Substitutions in a minibinder against a DUF4166 protein

The target is a DUF4166 domain-containing protein from Halobacteria.

Target sequence: MTGVYERALGEAAADLHPKVRDRYSLAPDDGTVCVGRGEMDITRGTLVLPALYAMTTQNMLFPEAGEGVPFSVTTVAYTTEGGHEAMTTRRAFDFGETTRLFDSLTVWDAEAERLLDFLGTHGRIASELHPRVEDGALVVTGGRQWARLGNRYVPLPGPLAANVEVRDRYDEADERYHVTATVENDLVGHMLGYRGTFTQEQTDGDGTPDDLRIVRGLDRLPPR

Starting binder: DEEAFEEFWEASEEYFRGEGDDDDDDDLSDEEDAEFLRGMLIVYFTMMGYSEEEIQELLDRLRR

A model of the two together, with the target as the first chain:
Amino acid sequence: MTGVYERALGEAAADLHPKVRDRYSLAPDDGTVCVGRGEMDITRGTLVLPALYAMTTQNMLFPEAGEGVPFSVTTVAYTTEGGHEAMTTRRAFDFGETTRLFDSLTVWDAEAERLLDFLGTHGRIASELHPRVEDGALVVTGGRQWARLGNRYVPLPGPLAANVEVRDRYDEADERYHVTATVENDLVGHMLGYRGTFTQEQTDGDGTPDDLRIVRGLDRLPPR
Amino acid sequence: DEEAFEEFWEASEEYFRGEGDDDDDDDLSDEEDAEFLRGMLIVYFTMMGYSEEEIQELLDRLRR
Repeated sequence: MTGVYERALGEAAADLHPKVRDRYSLAPDDGTVCVGRGEMDITRGTLVLPALYAMTTQNMLFPEAGEGVPFSVTTVAYTTEGGHEAMTTRRAFDFGETTRLFDSLTVWDAEAERLLDFLGTHGRIASELHPRVEDGALVVTGGRQWARLGNRYVPLPGPLAANVEVRDRYDEADERYHVTATVENDLVGHMLGYRGTFTQEQTDGDGTPDDLRIVRGLDRLPPR
Repeated sequence: DEEAFEEFWEASEEYFRGEGDDDDDDDLSDEEDAEFLRGMLIVYFTMMGYSEEEIQELLDRLRR
């Protein structure tokens, strides 16, 4: 049973810290739900506030910032109705008066041998992902990006494209996962970042919860 | 980069005029697609330095 990140990393997956590998090796349809909980320090760029606000309607990025923001991350792996091996990642940030979601569906494109990410509950932005291992940590950067209109893909013009990096490592001393994520744009610079720690647990579910089967209707993938 | 913007603008025109691709099988309509594209264009033109008035004028052209 092989998770989508294991497929993308190939032999390099063995170089991940065992806790990181375990977190990123959920196999489709085994019913396991991983829930991580902790706190994040969140930053944003001032010049991009209107853009971040518009993205909250899709559960992608958000305008709020703060220190020590209560955070949870839920991951499940499954085969989509369209036959794609996938992993949902739902991040929730509790700002008190509102909770913001940051959803993605990560898909292994076996035909093109690439990892894809569909951002937001409806997958309105598609992105190539390039995972690698550094000192046991998972490091993921983004590649080509598209606006997704159902099963049609339109390349994002440069001013709309984002430079994304996520680093996820496990610290033996505090027994916690440490994550850093940055979203930047060549035109406006820093858009959003978060950094923090969490612990996680796995529970057996009775199938994948329906609300975690995001990006409904996915069939065609972006051009090779 | 100019090619990507032209594709994006042309796709937006199609969806705003009701000419979008109806054979997708996700759970969103052409109207919802048009609303998403409108938001992306607002972001694009804001980042390029256009005023709210200029942006509204550009978006009104998509409905024609």

All structures and changes in binding described here are computed predictions, not measurements.

1. Would you expect F to M at position 8, with D to Q at position 27, to help the binder engage the target? Result: Yes, it should help. In the first helix, M8 covers target V154, P157 and L160 as F8 did, and loop residue Q27 keeps the contact with target R216. Binder A4 gains target P155, and binder F36 gains A147 and L149. Flexible methionine may let the helices settle closer, but neither substitution is tested alone. This mutant becomes the running best.

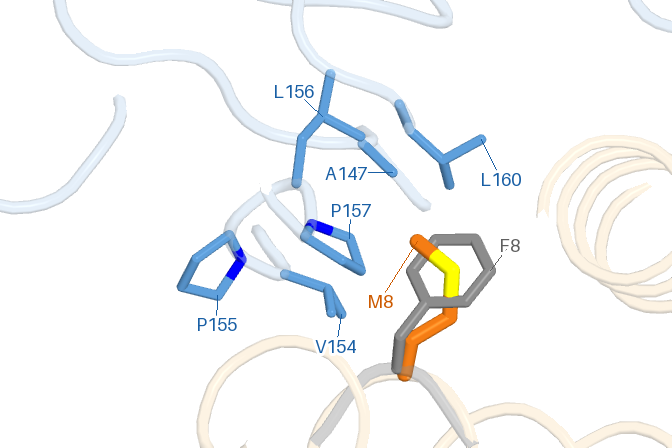
F to M at position 8 near target V154, P157 and L160, with the old side chain gray, the new one orange and target residues blue. Throughout, dashed lines are the polar contacts of just the one model drawn; the description keeps to bonds found in a majority of the models.

2. How does the mutant with D to W at position 33 and M to D at position 40 compare with the running best? Result: It is predicted to bind far more weakly, with no reliable pose. In the second helix, D33 forms a salt bridge with target R124, and M40 rests on target L160. Tryptophan cannot make that bridge, and aspartate brings charge to a greasy surface, so either could be responsible.

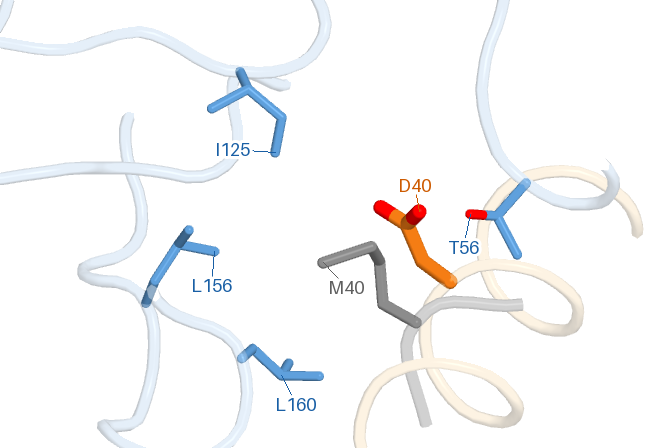
M to D at position 40, overlaid on the earlier pose near target I125, L156 and L160.

3. Is L to F at position 28 an upgrade? Result: Yes, a predicted upgrade. In the loop, L28 touches only target H122, whereas F28 also reaches R124, R148 and G150. Binder Q27 gains hydrogen bonds to target R148 and the G217 backbone, although binder D26 loses its bond to G150. The broad ring probably fills this site better and steadies the loop. The substitution is carried forward.

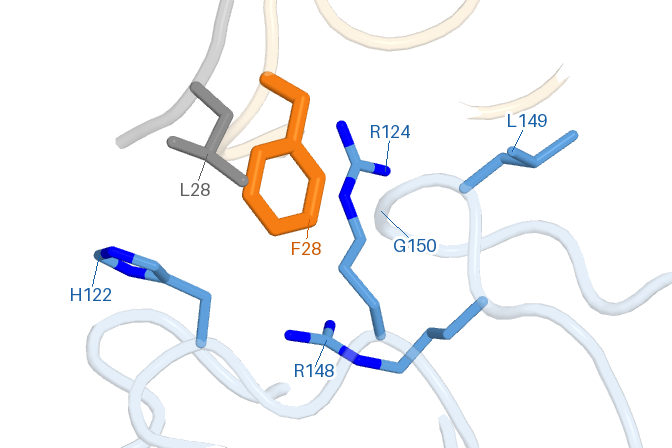
L to F at position 28 among target H122, R124, R148 and G150.

4. What does A to I at position 4 do to complex formation? Result: Complex formation is predicted to be strongly disfavoured. A4, in the first helix, sits against target P155 and P157, and the mutant cannot be placed with confidence. A branched side chain may not fit where a methyl group meets these rigid prolines.

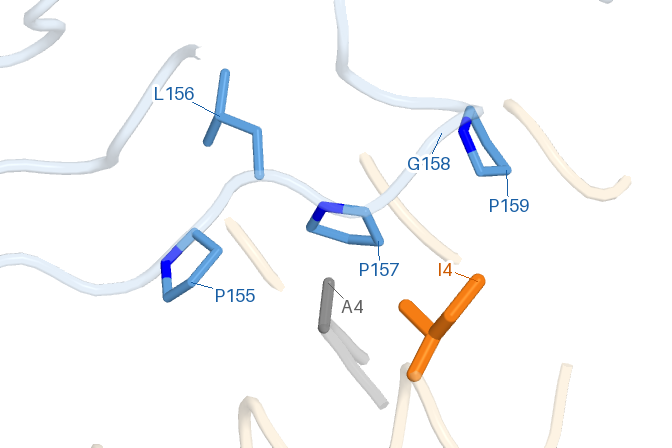
A to I at position 4, overlaid on the earlier pose near target P155 and P157.

5. Does A to W at position 4, with Q to T at position 27, damage binding? Result: It does; predicted binding suffers greatly, and no dependable pose emerges. Tryptophan may crowd target P155 and P157, as suspected for isoleucine. Threonine may also be too short to replace the bonds from Q27 to target R148 and G217.

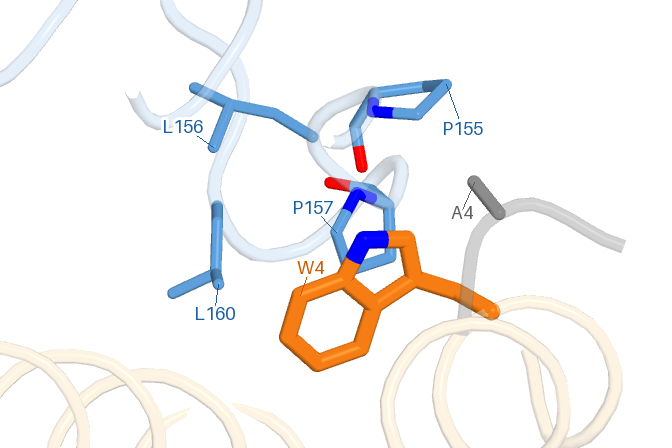
A to W at position 4, overlaid on the earlier pose near target P155 and P157.

6. Should D to E at position 25, with Y to F at position 44, help engagement? Result: No, it should hinder engagement severely, and the placement becomes uncertain. Loop residue D25 only grazes target N151, while Y44, in the second helix, lies against target P157, P159 and L160. The lost hydroxyl is the likelier cause given its position, but this pair cannot establish that.

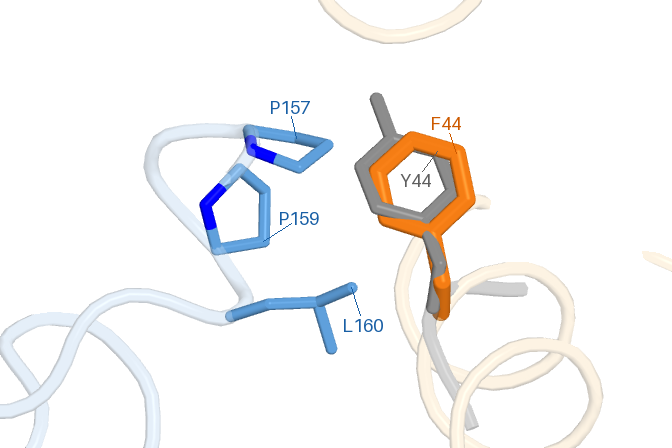
Y to F at position 44 beside target P157, P159 and L160.

7. How does the mutant with G to F at position 39 compare with the running best? Result: It is predicted to bind much more weakly. G39, in the second helix, has no lasting contact, whereas F39 reaches target A54, M55 and Q58. Despite further gains elsewhere, the first helix loses contacts with target P155 and V154 and its salt bridge to R152. The ring may wedge the binder out of position.

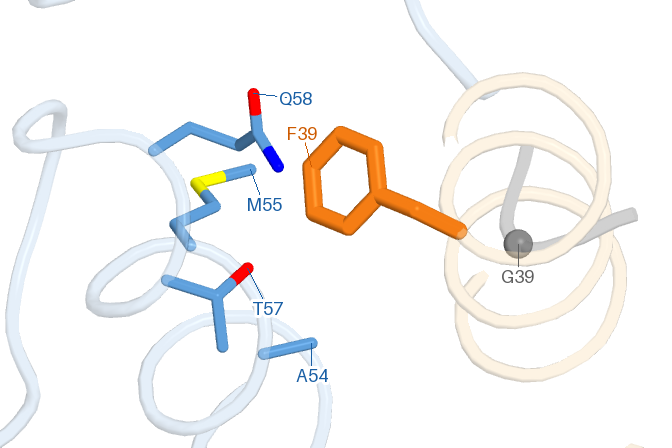
G to F at position 39 near target A54, M55 and Q58.

8. Is D to E at position 21 an upgrade? Result: No, more of a sidegrade in the prediction. Loop residue D21 has no regular partner, and the longer E21 merely brushes target R152. Keeping the charge at this peripheral site seems to change little, and the running best stands.

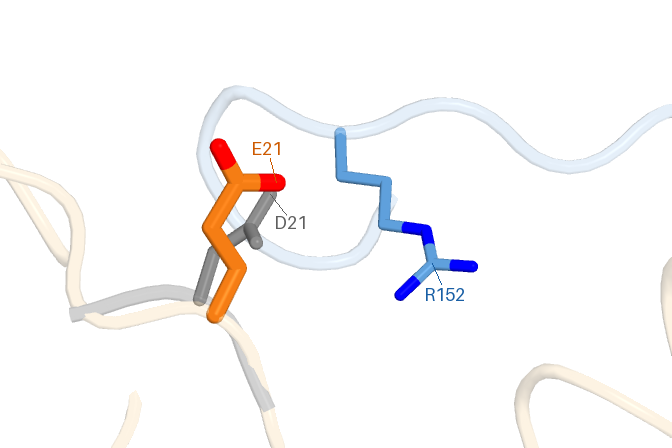
D to E at position 21 near target R152.

9. How do E to Y at position 14 and M to Y at position 47 affect complex formation? Result: It is predicted to be strongly disfavoured. In the first helix, Y14 gives up the salt bridge to target R152 and finds no replacement. In the second, Y47 adds target L187 to the existing V188 contact. Binder M8 loses target V154, and binder Q27 loses its bonds to R148 and G217. That suggests a wider shift, which either substitution could cause.

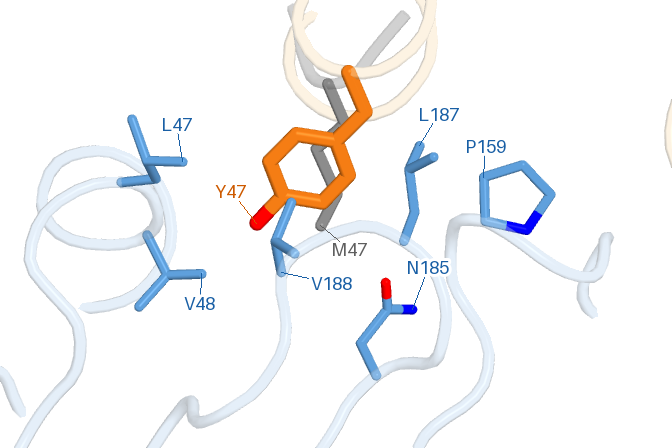
M to Y at position 47 near target L187 and V188.

10. Does D to A at position 1, with Y to F at position 15, damage binding? Result: It does; predicted binding suffers. The binder's first residue loses its faint contact with target P157 and G158. In the first helix, F15 keeps target L149 but no longer reaches R152 as Y15 does. Both changes trim polar groups from the interface, and their effects cannot be separated.

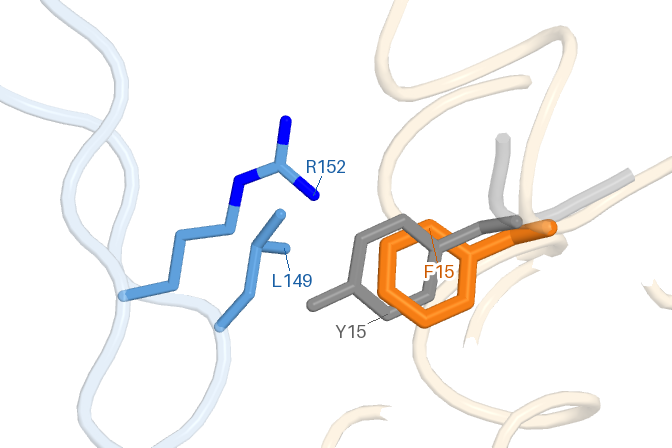
Y to F at position 15 beside target L149 and R152.

11. Would you expect D to N at position 33, with F to L at position 36, to help engagement? Result: Yes, it should help. N33 trades the salt bridge with target R124 for a hydrogen bond and stays against L149. The smaller L36 keeps target R124 but releases A147 and L149. Binder D25 now meets target G150 and bonds to the N151 backbone, while binder E32 loses its bond to R124 and binder M40 leaves L160. Less bulk may let the loop seat better, though credit belongs to the pair. Both join the running best.

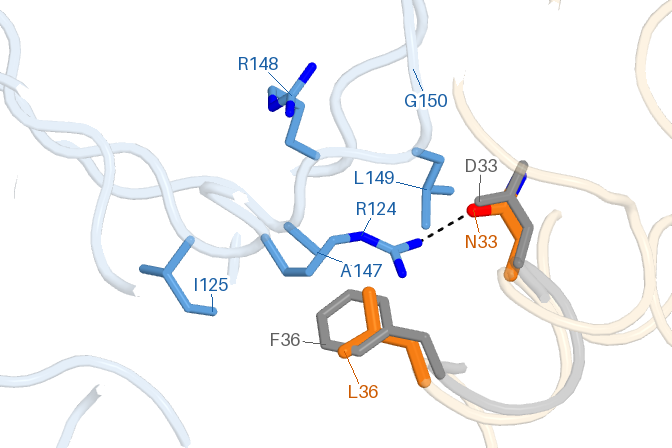
D to N at position 33 and F to L at position 36 near target R124, A147 and L149.

12. How does the mutant with E to F at position 14 and Q to E at position 27 compare with the running best? Result: It is predicted to bind about as well. F14 gives up the salt bridge and scarcely meets target R152. E27 forms a salt bridge with target R148 but loses the hydrogen bonds to N151 and G217, and binder D25 loosens too. Gains and losses may cancel. Neither substitution is kept.

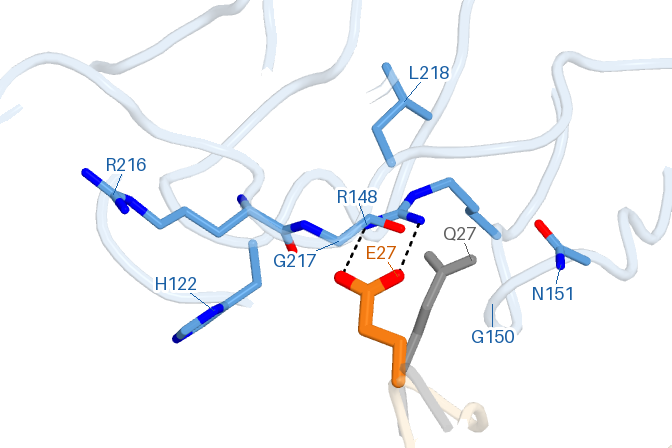
Q to E at position 27 near target R148, N151 and G217.

13. Is Y to F at position 44, on its own, an upgrade? Result: No, a large predicted downgrade, without a trustworthy pose. Removing the hydroxyl is enough, which supports the suspicion from mutant 6. Y44 packs against target P157, P159 and L160 with no hydrogen bond to the target evident, so the contacts do not explain this sensitivity.

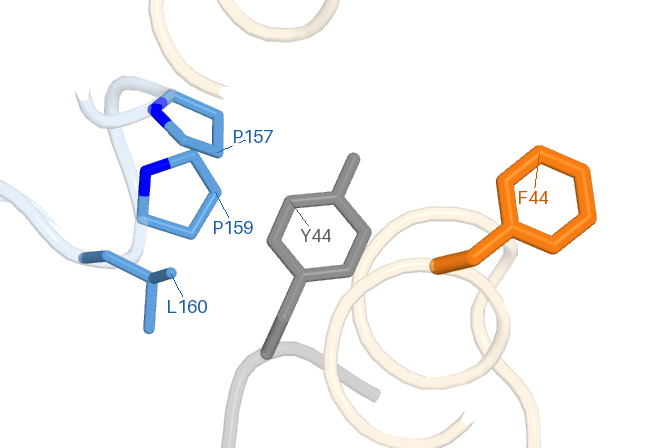
Y to F at position 44, overlaid on the earlier pose near target P157, P159 and L160.

14. What does L to Y at position 37 do to complex formation? Result: Complex formation is predicted to be heavily disfavoured, with no clear binding position. L37, in the second helix, makes a hydrophobic contact with target L149. Tyrosine is probably too long and rigid for that space.

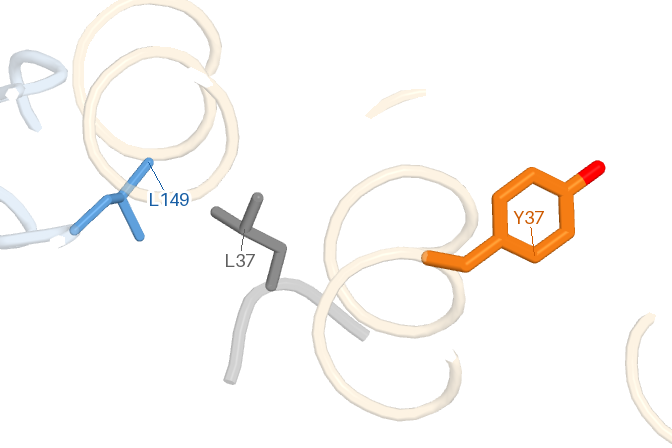
L to Y at position 37, overlaid on the earlier pose near target L149.

15. Does Q to Y at position 27, with M to F at position 40, damage binding? Result: It does; predicted binding suffers badly, and the pose is unresolved. Q27 bonds to target R148, N151 and G217, a network tyrosine is unlikely to reproduce. M40 now nestles against target I125, A147 and L156, where a stiff ring may fit poorly.

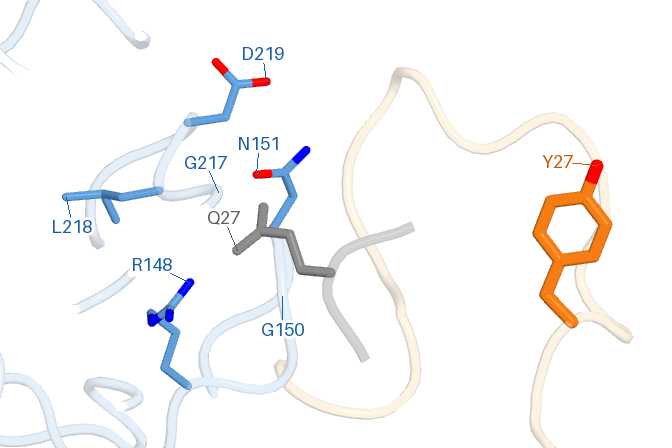
Q to Y at position 27, overlaid on the earlier pose near target R148, N151 and G217.

16. Should Q to D at position 27, with M to F at position 40, help engagement? Result: No, it should hinder engagement greatly, leaving no credible pose. Aspartate is shorter than glutamine and lacks its amide donor. Yet the starting binder docks with D27, so suspicion leans toward F40 crowding target I125, A147 and L156.

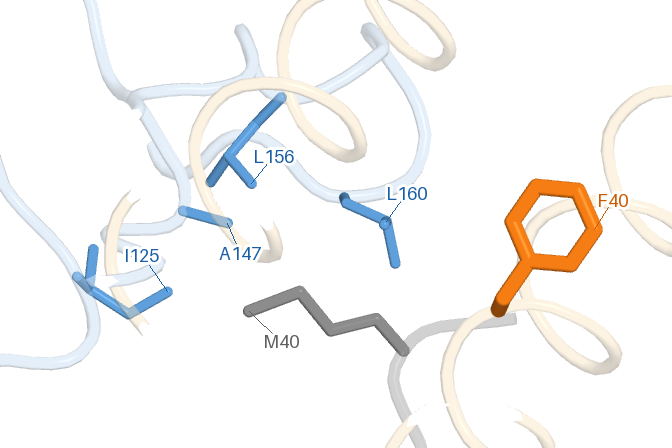
M to F at position 40, overlaid on the earlier pose near target I125, A147 and L156.

17. How does the mutant with L to Q at position 36 and M to F at position 40 compare with the running best? Result: It is predicted to bind far more weakly and cannot be docked reliably. Glutamine replaces the nonpolar side chain resting on target R124, while binder Q27 is untouched. F40 is common to mutants 15 through 17, making it the likeliest cause, although it is never tested alone.

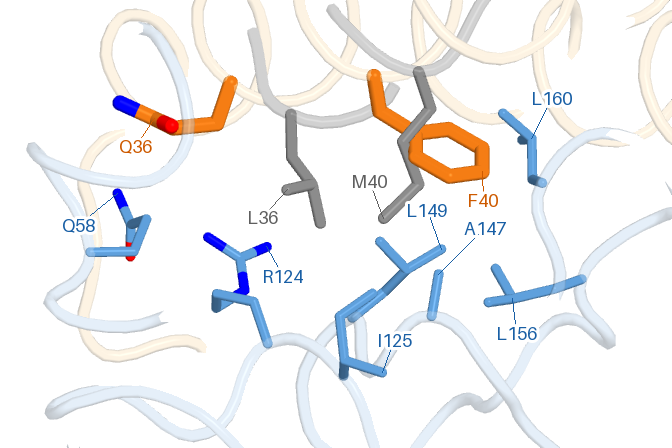
L to Q at position 36 and M to F at position 40, overlaid on the earlier pose near target R124, I125, A147 and L156.

The overall best is mutant 11, which carries M8, Q27, F28, N33 and L36. It is predicted to bind far better than the starting binder, with a confidently modelled interface.

Final binder: DEEAFEEMWEASEEYFRGEGDDDDDDQFSDEENAELLRGMLIVYFTMMGYSEEEIQELLDRLRR

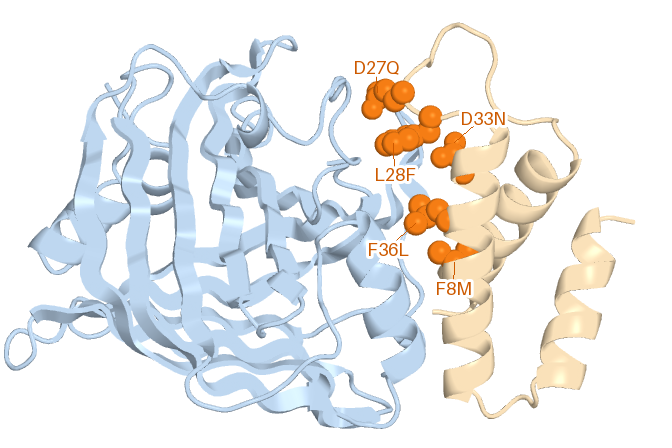
The final complex, with the target pale blue, the binder pale orange and side chains that differ from the start as orange spheres.

The predictions favour closely fitted nonpolar packing on the target stretch from V154 to L160: small alanine at binder position 4, flexible methionine at 8, and tyrosine, hydroxyl included, at 44. They also favour binder L37 and Y15 against target L149, and methionine at 40 against target I125, A147 and L156.

Around target R124 and R148, the preferred binder has an aromatic ring at 28, a long polar side chain at 27, and N33 paired with L36. Salt bridges appear negotiable, since the one from position 33 is lost in an improved mutant and the one from 14 in a neutral one.

The predictions argue against extra bulk at binder positions 4, 37 and 39, phenylalanine at 44, and probably charge or a ring at 40. A larger side chain seems useful only where it leaves the rest of the interface seated.